User: The target is a RadC-like JAB domain-containing protein from Sphingobium: MAKLDLLILDAAWRPRDRVPLVDDWRAVIGRLLALDGRWLALHQQRLGDAPALPHPADIAVTRALTRRLHPLDMRLADHMIEAGETRFSFRAAGLL
The starting antibody Fv, numbered sequentially along each chain: VH: EVQLVQSGAEVKKPGESLKISCKASGYTFTYHNMGWVRQMPGKGLEWMGIIVPSLSLTRYSPSFQGQVTISADKSISTAYLQWSSLKASDTAMYYCARQGQGGTYYEYWGQGTLVTVSS VL: DIQMTQSPSSLSASVGDRVTITCQASQDIKMSLNWYQQKPGKAPKLLIYDADKLQTGVPSRFSGSGSGTDFTLTISSLQPEDIATYYCQQFFPGSPSTFGQGTKVEIK

Advisor: All the structures and binding effects discussed here are computed predictions, not measurements.

User: Tell me whether heavy-chain Gly102→Leu + light-chain Pro93→Met affects binding.

Advisor: It doesn't appear to in the predictions, so the starting design remains the reference. In CDR-H3, Gly102 only grazes the target's Arg87, Phe88 and Ser89, while leucine lies against all three and Met80. In CDR-L3, Met93 keeps target Trp13 and Arg91 but trades Ala77 for Trp39, which light-chain Phe92 stops touching. Gains and losses may cancel.

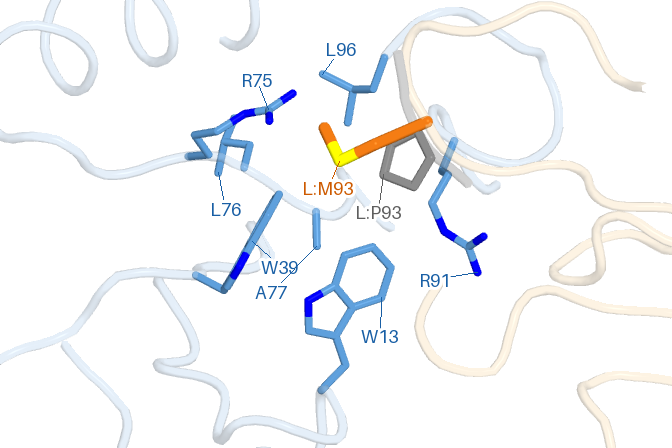
Light-chain Pro93→Met near target Trp13, Trp39, Ala77 and Arg91, with the old side chain gray, the new one orange and the target blue. The close-ups each come from a single predicted structure, whose polar contacts are dashed; the text goes by what most predictions agree on, which may be fewer bonds.

User: Would ordering light-chain Phe91→Ser + Phe92→Tyr give me a better binder?

Advisor: No, a far worse one is predicted. In the reference, these CDR-L3 rings cover nonpolar target surface: Phe91 meets Ala92, and Phe92 meets Trp13 and Trp39. The mutant cannot be placed reliably. Serine removes one ring and tyrosine adds a hydroxyl to the other, so either might spoil the fit.

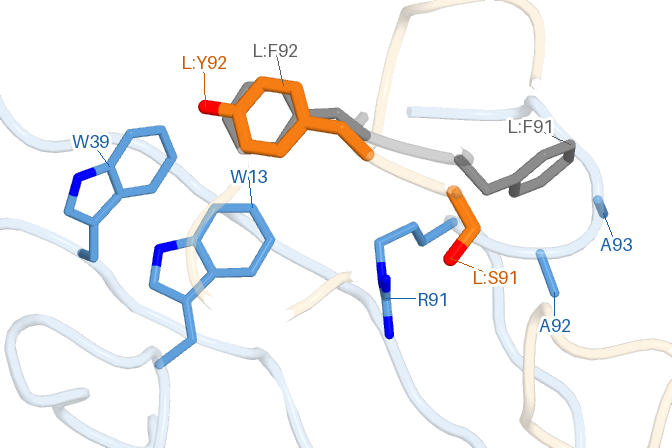
Light-chain Phe91→Ser + Phe92→Tyr near target Trp13, Trp39 and Ala92.

User: If heavy-chain Leu57→Phe + Gln101→Leu were made, would it lose its grip?

Advisor: No, its predicted grip tightens, and this mutant becomes the reference. Phe57 in CDR-H2 offers a broader hydrophobic face to the target's Leu95. Leu101, like the glutamine, rests against target Thr86 and Arg87, and it hydrogen-bonds to Arg87 through its own backbone, so an amide side chain seems dispensable. Heavy-chain Asn33 also gains contact with target Ala93. Neither swap can be credited alone.

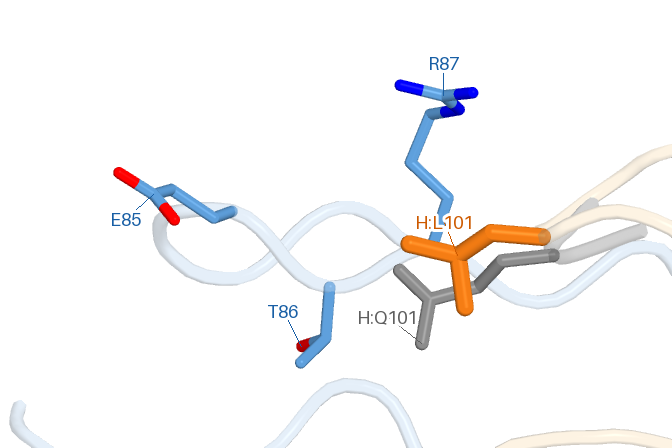
Heavy-chain Gln101→Leu beside target Glu85, Thr86 and Arg87.

User: Does heavy-chain Phe57→Val + Gln99→Ile sacrifice binding strength?

Advisor: Yes, a great deal of predicted strength is lost. Gln99 in CDR-H3 hydrogen-bonds to the backbone of target Ala92, which isoleucine's side chain cannot do, and valine has less reach than Phe57 toward target Leu95. Both are plausible causes, but the mutant has no dependable model to check them against.

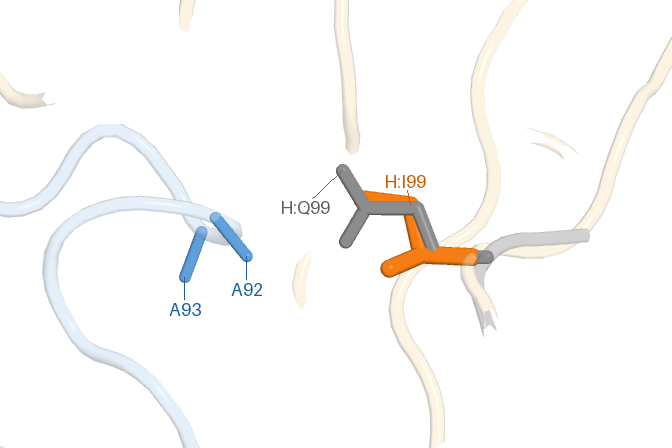
Heavy-chain Gln99→Ile, overlaid on the reference pose, beside target Ala92 and Ala93.

User: How would you describe the impact of heavy-chain Tyr31→Asp + Ser54→Lys?

Advisor: Strongly negative, by prediction. Tyr31 in CDR-H1 spans the target's Pro51, Leu53 and Thr86, and Ser54 in CDR-H2 also touches Leu53. The mutant's placement is uncertain, but removing a ring and bringing two charges to a largely nonpolar patch is probably costly.

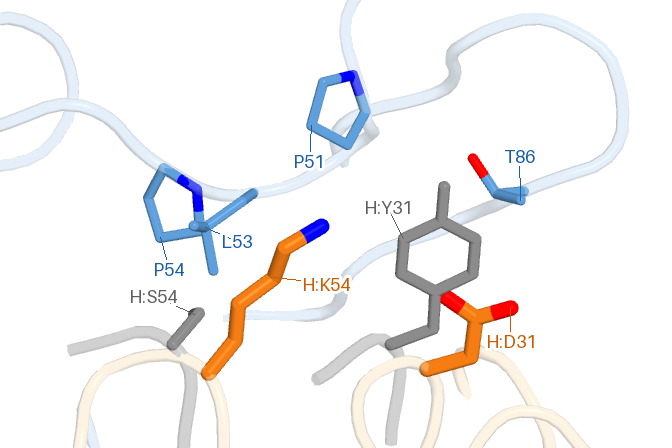
Heavy-chain Tyr31→Asp + Ser54→Lys near target Pro51, Leu53, Pro54 and Thr86.

User: Tell me whether heavy-chain Ile50→Asp + light-chain Ser32→Gly affects binding.

Advisor: It seems to: predicted binding weakens sharply. Ile50 in CDR-H2 sits against target Ala93, and Ser32 in CDR-L1 hydrogen-bonds to target Arg91. No convincing complex emerges for the mutant. Aspartate may put an unpaired charge beside a methyl group, while glycine gives up the hydroxyl and could loosen its loop.

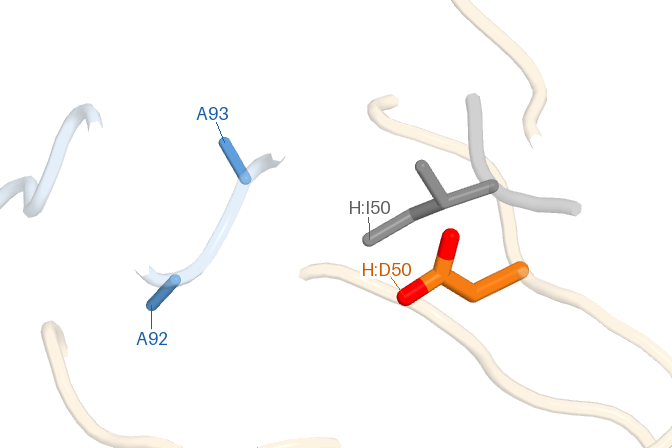
Heavy-chain Ile50→Asp beside target Ala92 and Ala93.

User: Would heavy-chain Gly102→Leu alone give me a better binder than I have now?

Advisor: No, it is expected to be far worse. The glycine skirts target Arg87, Phe88 and Ser89, and with leucine there is no trustworthy binding mode. Yet this same leucine fits in the first mutant, which has heavy-chain Leu57 and Gln101 and light-chain Met93. Its effect apparently depends on context, and the contacts don't reveal why.

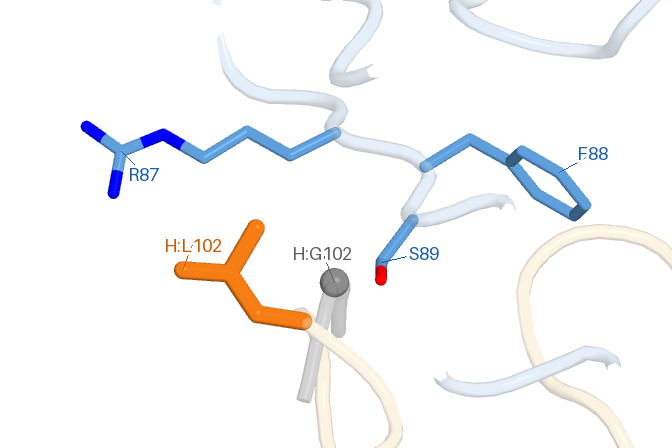
Heavy-chain Gly102→Leu beside target Arg87, Phe88 and Ser89.

User: Would the heavy-chain Tyr31→Trp + Arg59→Leu mutant lose grip on the target?

Advisor: Yes, its predicted grip loosens greatly. Arg59 in CDR-H2 donates a hydrogen bond to the backbone of target Gly94, which leucine's side chain cannot replace. Tryptophan stays aromatic but may be too bulky for Tyr31's place against target Pro51, Leu53 and Thr86. The mutant's pose is too doubtful to separate these possibilities.

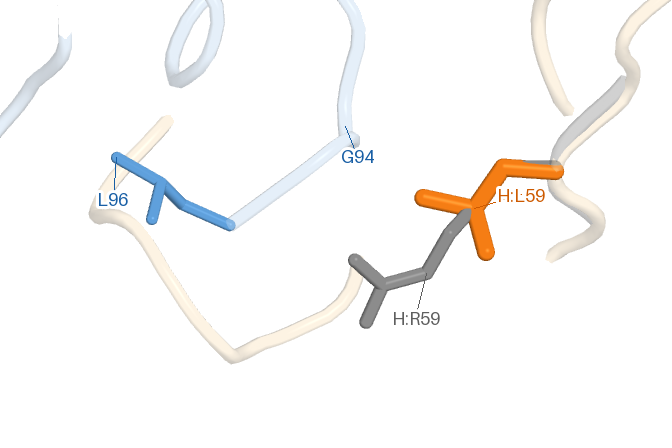
Heavy-chain Arg59→Leu, overlaid on the reference pose, near target Gly94 and Leu96.

User: Does heavy-chain Gly102→Asn sacrifice binding strength?

Advisor: Yes, the predicted loss is large, again without a reliable pose. A polar side chain does no better than leucine in replacing glycine's light touch on target Arg87, Phe88 and Ser89. With heavy-chain Leu101 next door, the loop may need glycine's small size or backbone freedom.

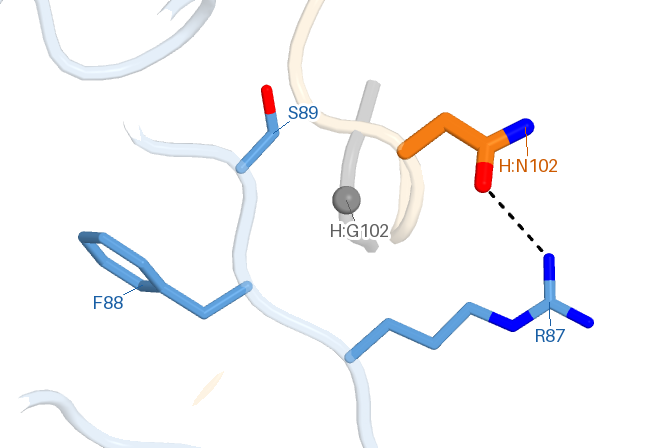
Heavy-chain Gly102→Asn beside target Arg87, Phe88 and Ser89.

User: How would you describe the impact of light-chain Pro93→Thr?

Advisor: Strongly positive in the predictions, making this the new reference. Proline lies against target Trp13, Ala77 and Arg91. Threonine gives up Trp13, keeps the other two, reaches Leu96 and hydrogen-bonds to Ala77's backbone. Heavy-chain Phe57 also picks up target Gly94. This single swap owns the gain, probably because threonine combines compact packing with a hydroxyl that both proline and methionine lack.

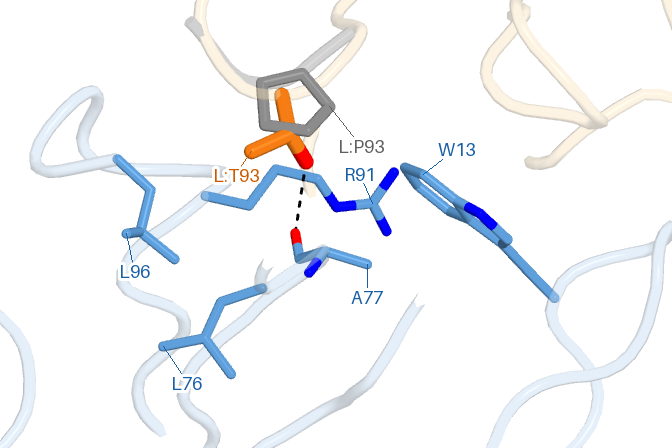
Light-chain Pro93→Thr among target Trp13, Ala77, Arg91 and Leu96.

User: Tell me whether heavy-chain Ser54→Ala + light-chain Thr93→Pro affects binding.

Advisor: It seems to: modelled binding weakens. Ala54 touches target Leu53 just as serine does. Pro93 recovers target Trp13 but loses the Ala77 hydrogen bond and the Leu96 contact. Since that undoes the previous gain, proline is the likelier cause.

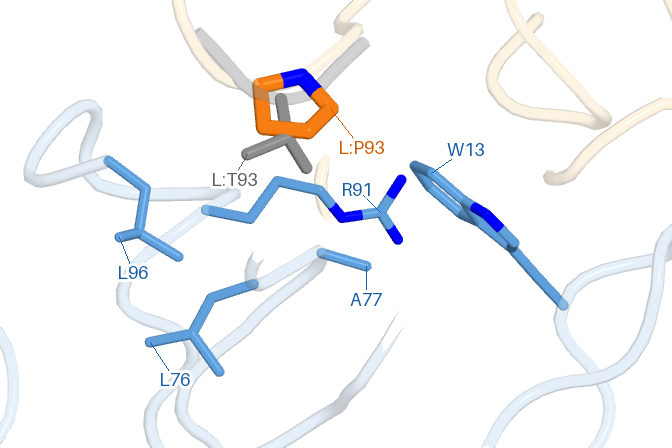
Light-chain Thr93→Pro among target Trp13, Ala77, Arg91 and Leu96.

User: Would ordering heavy-chain Leu101→Asn + light-chain Ser32→Ala give me a better binder?

Advisor: No, the prediction is an equivalent binder, so the reference stands. Asn101 keeps leucine's contacts with target Thr86 and Arg87 and hydrogen-bonds to the backbones of Glu85 and Arg87. Ala32 loses serine's hydrogen bond to target Arg91 and hardly reaches it. Meanwhile, the backbones of heavy-chain Gly102 and light-chain Phe91 gain bonds to target Arg87 and Arg91 respectively, which may compensate.

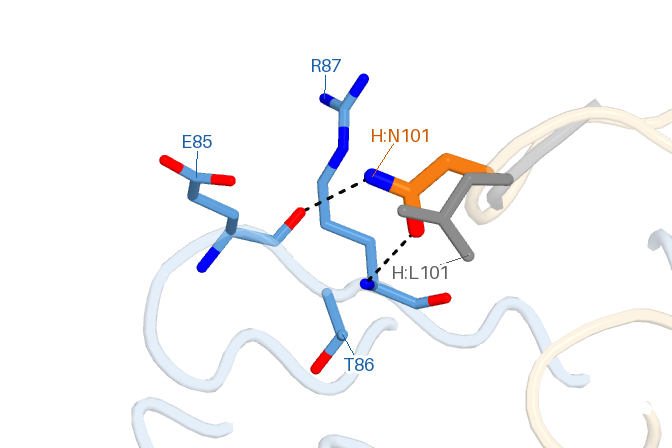
Heavy-chain Leu101→Asn beside target Glu85, Thr86 and Arg87.

User: If heavy-chain Ser54→Ala + Gly103→Glu were made, would it lose its grip?

Advisor: No, its grip is predicted to tighten, and it takes over as the reference. Gly103 in CDR-H3 only brushes target Ala92, whereas glutamate forms a salt bridge with target Arg87. Ala54 keeps the contact with target Leu53. The gain comes even though heavy-chain Ile50 leaves target Ala93 and Leu101 no longer nestles against Arg87. The charge pair is the likelier explanation, though no mutant isolates it.

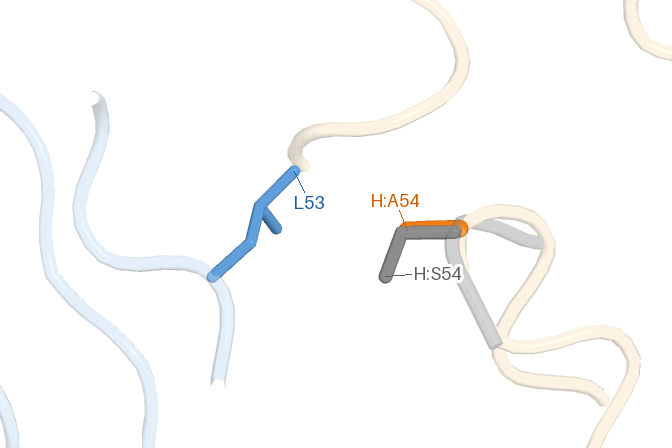
Heavy-chain Ser54→Ala beside target Leu53.

User: Does heavy-chain Arg59→Glu + Gln99→Asn sacrifice binding strength?

Advisor: Yes, predicted strength drops. Arg59 and Gln99 hydrogen-bond to the target backbone at Gly94 and Ala92 respectively, and their replacements scarcely reach those residues. Glutamate lacks arginine's donor groups, and asparagine is one carbon shorter than glutamine. Heavy-chain Asn33 takes up a bond to Ala92, while heavy-chain Thr104 meets target Arg91 and light-chain Lys30 meets target Trp39, but these apparently fall short of compensating.

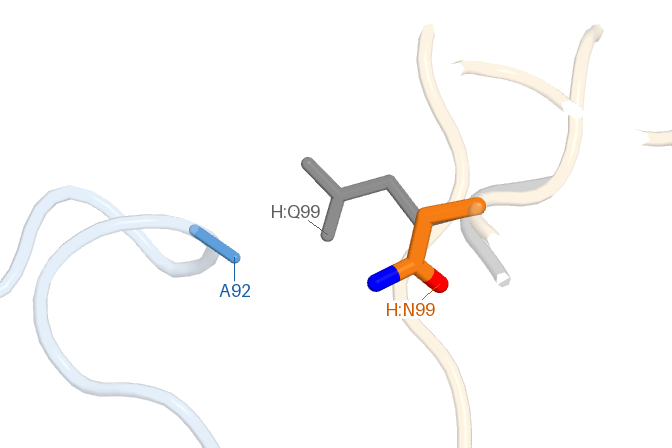
Heavy-chain Gln99→Asn beside target Ala92.

User: How would you describe the impact of heavy-chain Leu101→Phe + Gly102→Asp?

Advisor: Strongly negative, according to the prediction. Leu101 touches target Thr86 and bonds to Arg87; phenylalanine instead meets Leu53 and Phe88, with a backbone bond to Ser89. Asp102 presses against target Arg87, which glycine only grazes, without forming a salt bridge. Heavy-chain Tyr31 loses target Leu53 and Thr86, and heavy-chain Asn33 loses target Ala93. The new ring may displace Tyr31, though losing the glycine could matter as much.

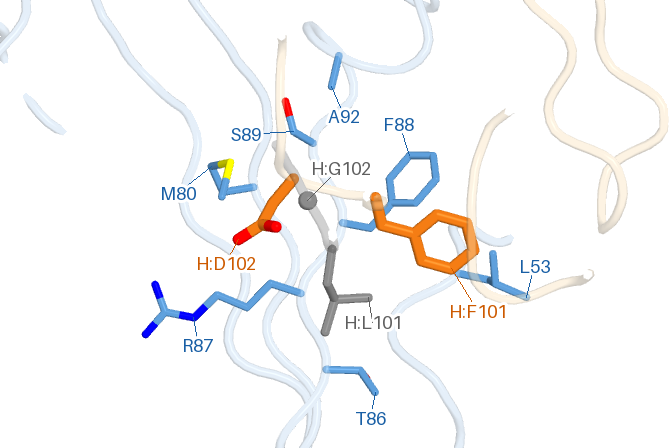
Heavy-chain Leu101→Phe + Gly102→Asp near target Leu53, Thr86, Arg87, Phe88 and Ser89.

User: Which design comes out best, and what does this target want from a binder?

Advisor: The best carries heavy-chain Ser54→Ala + Leu57→Phe + Gln101→Leu + Gly103→Glu and light-chain Pro93→Thr. It is predicted to bind far better than the start, with a confidently modelled interface.
Its sequence is: VH: EVQLVQSGAEVKKPGESLKISCKASGYTFTYHNMGWVRQMPGKGLEWMGIIVPALSFTRYSPSFQGQVTISADKSISTAYLQWSSLKASDTAMYYCARQGLGETYYEYWGQGTLVTVSS VL: DIQMTQSPSSLSASVGDRVTITCQASQDIKMSLNWYQQKPGKAPKLLIYDADKLQTGVPSRFSGSGSGTDFTLTISSLQPEDIATYYCQQFFTGSPSTFGQGTKVEIK

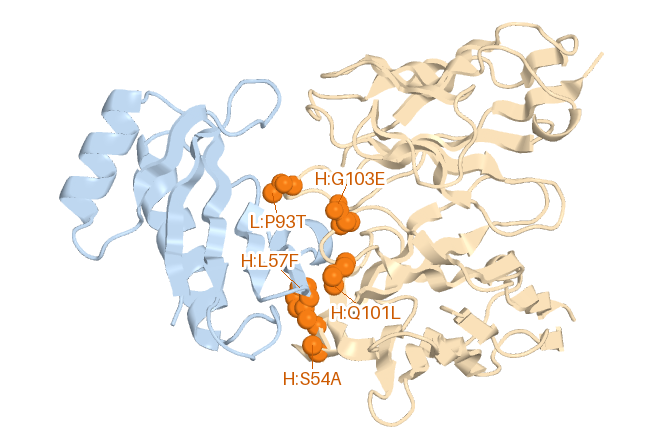
The final complex, with the target pale blue, the binder pale orange and the side chains that differ from the start as orange spheres.

The predictions favor side chains that can hydrogen-bond to the target's exposed backbone. The clearest case is light-chain Thr93, at target Ala77. Heavy-chain Arg59 and Gln99, long donors reaching target Gly94 and Ala92, also look worth keeping, as does an acidic heavy-chain Glu103 opposite target Arg87.

Around these polar contacts, they favor aromatic cover: heavy-chain Tyr31 over target Pro51, Leu53 and Thr86, heavy-chain Phe57 on target Leu95, light-chain Phe91 on target Ala92, and light-chain Phe92 against target Trp13 and Trp39. Heavy-chain position 54 accepts small serine or alanine, and 101 accepts a medium side chain, polar or not. Most of this evidence comes from paired swaps, so individual roles remain inferred.

They disfavor charges at the nonpolar contacts of heavy-chain 31, 50 and 54, shortening the backbone-binding donors, and stripping away aromatic rings. In CDR-H3, avoid combining a bulky 101 with an acidic 102, and keep Gly102 when Leu101 is its neighbor.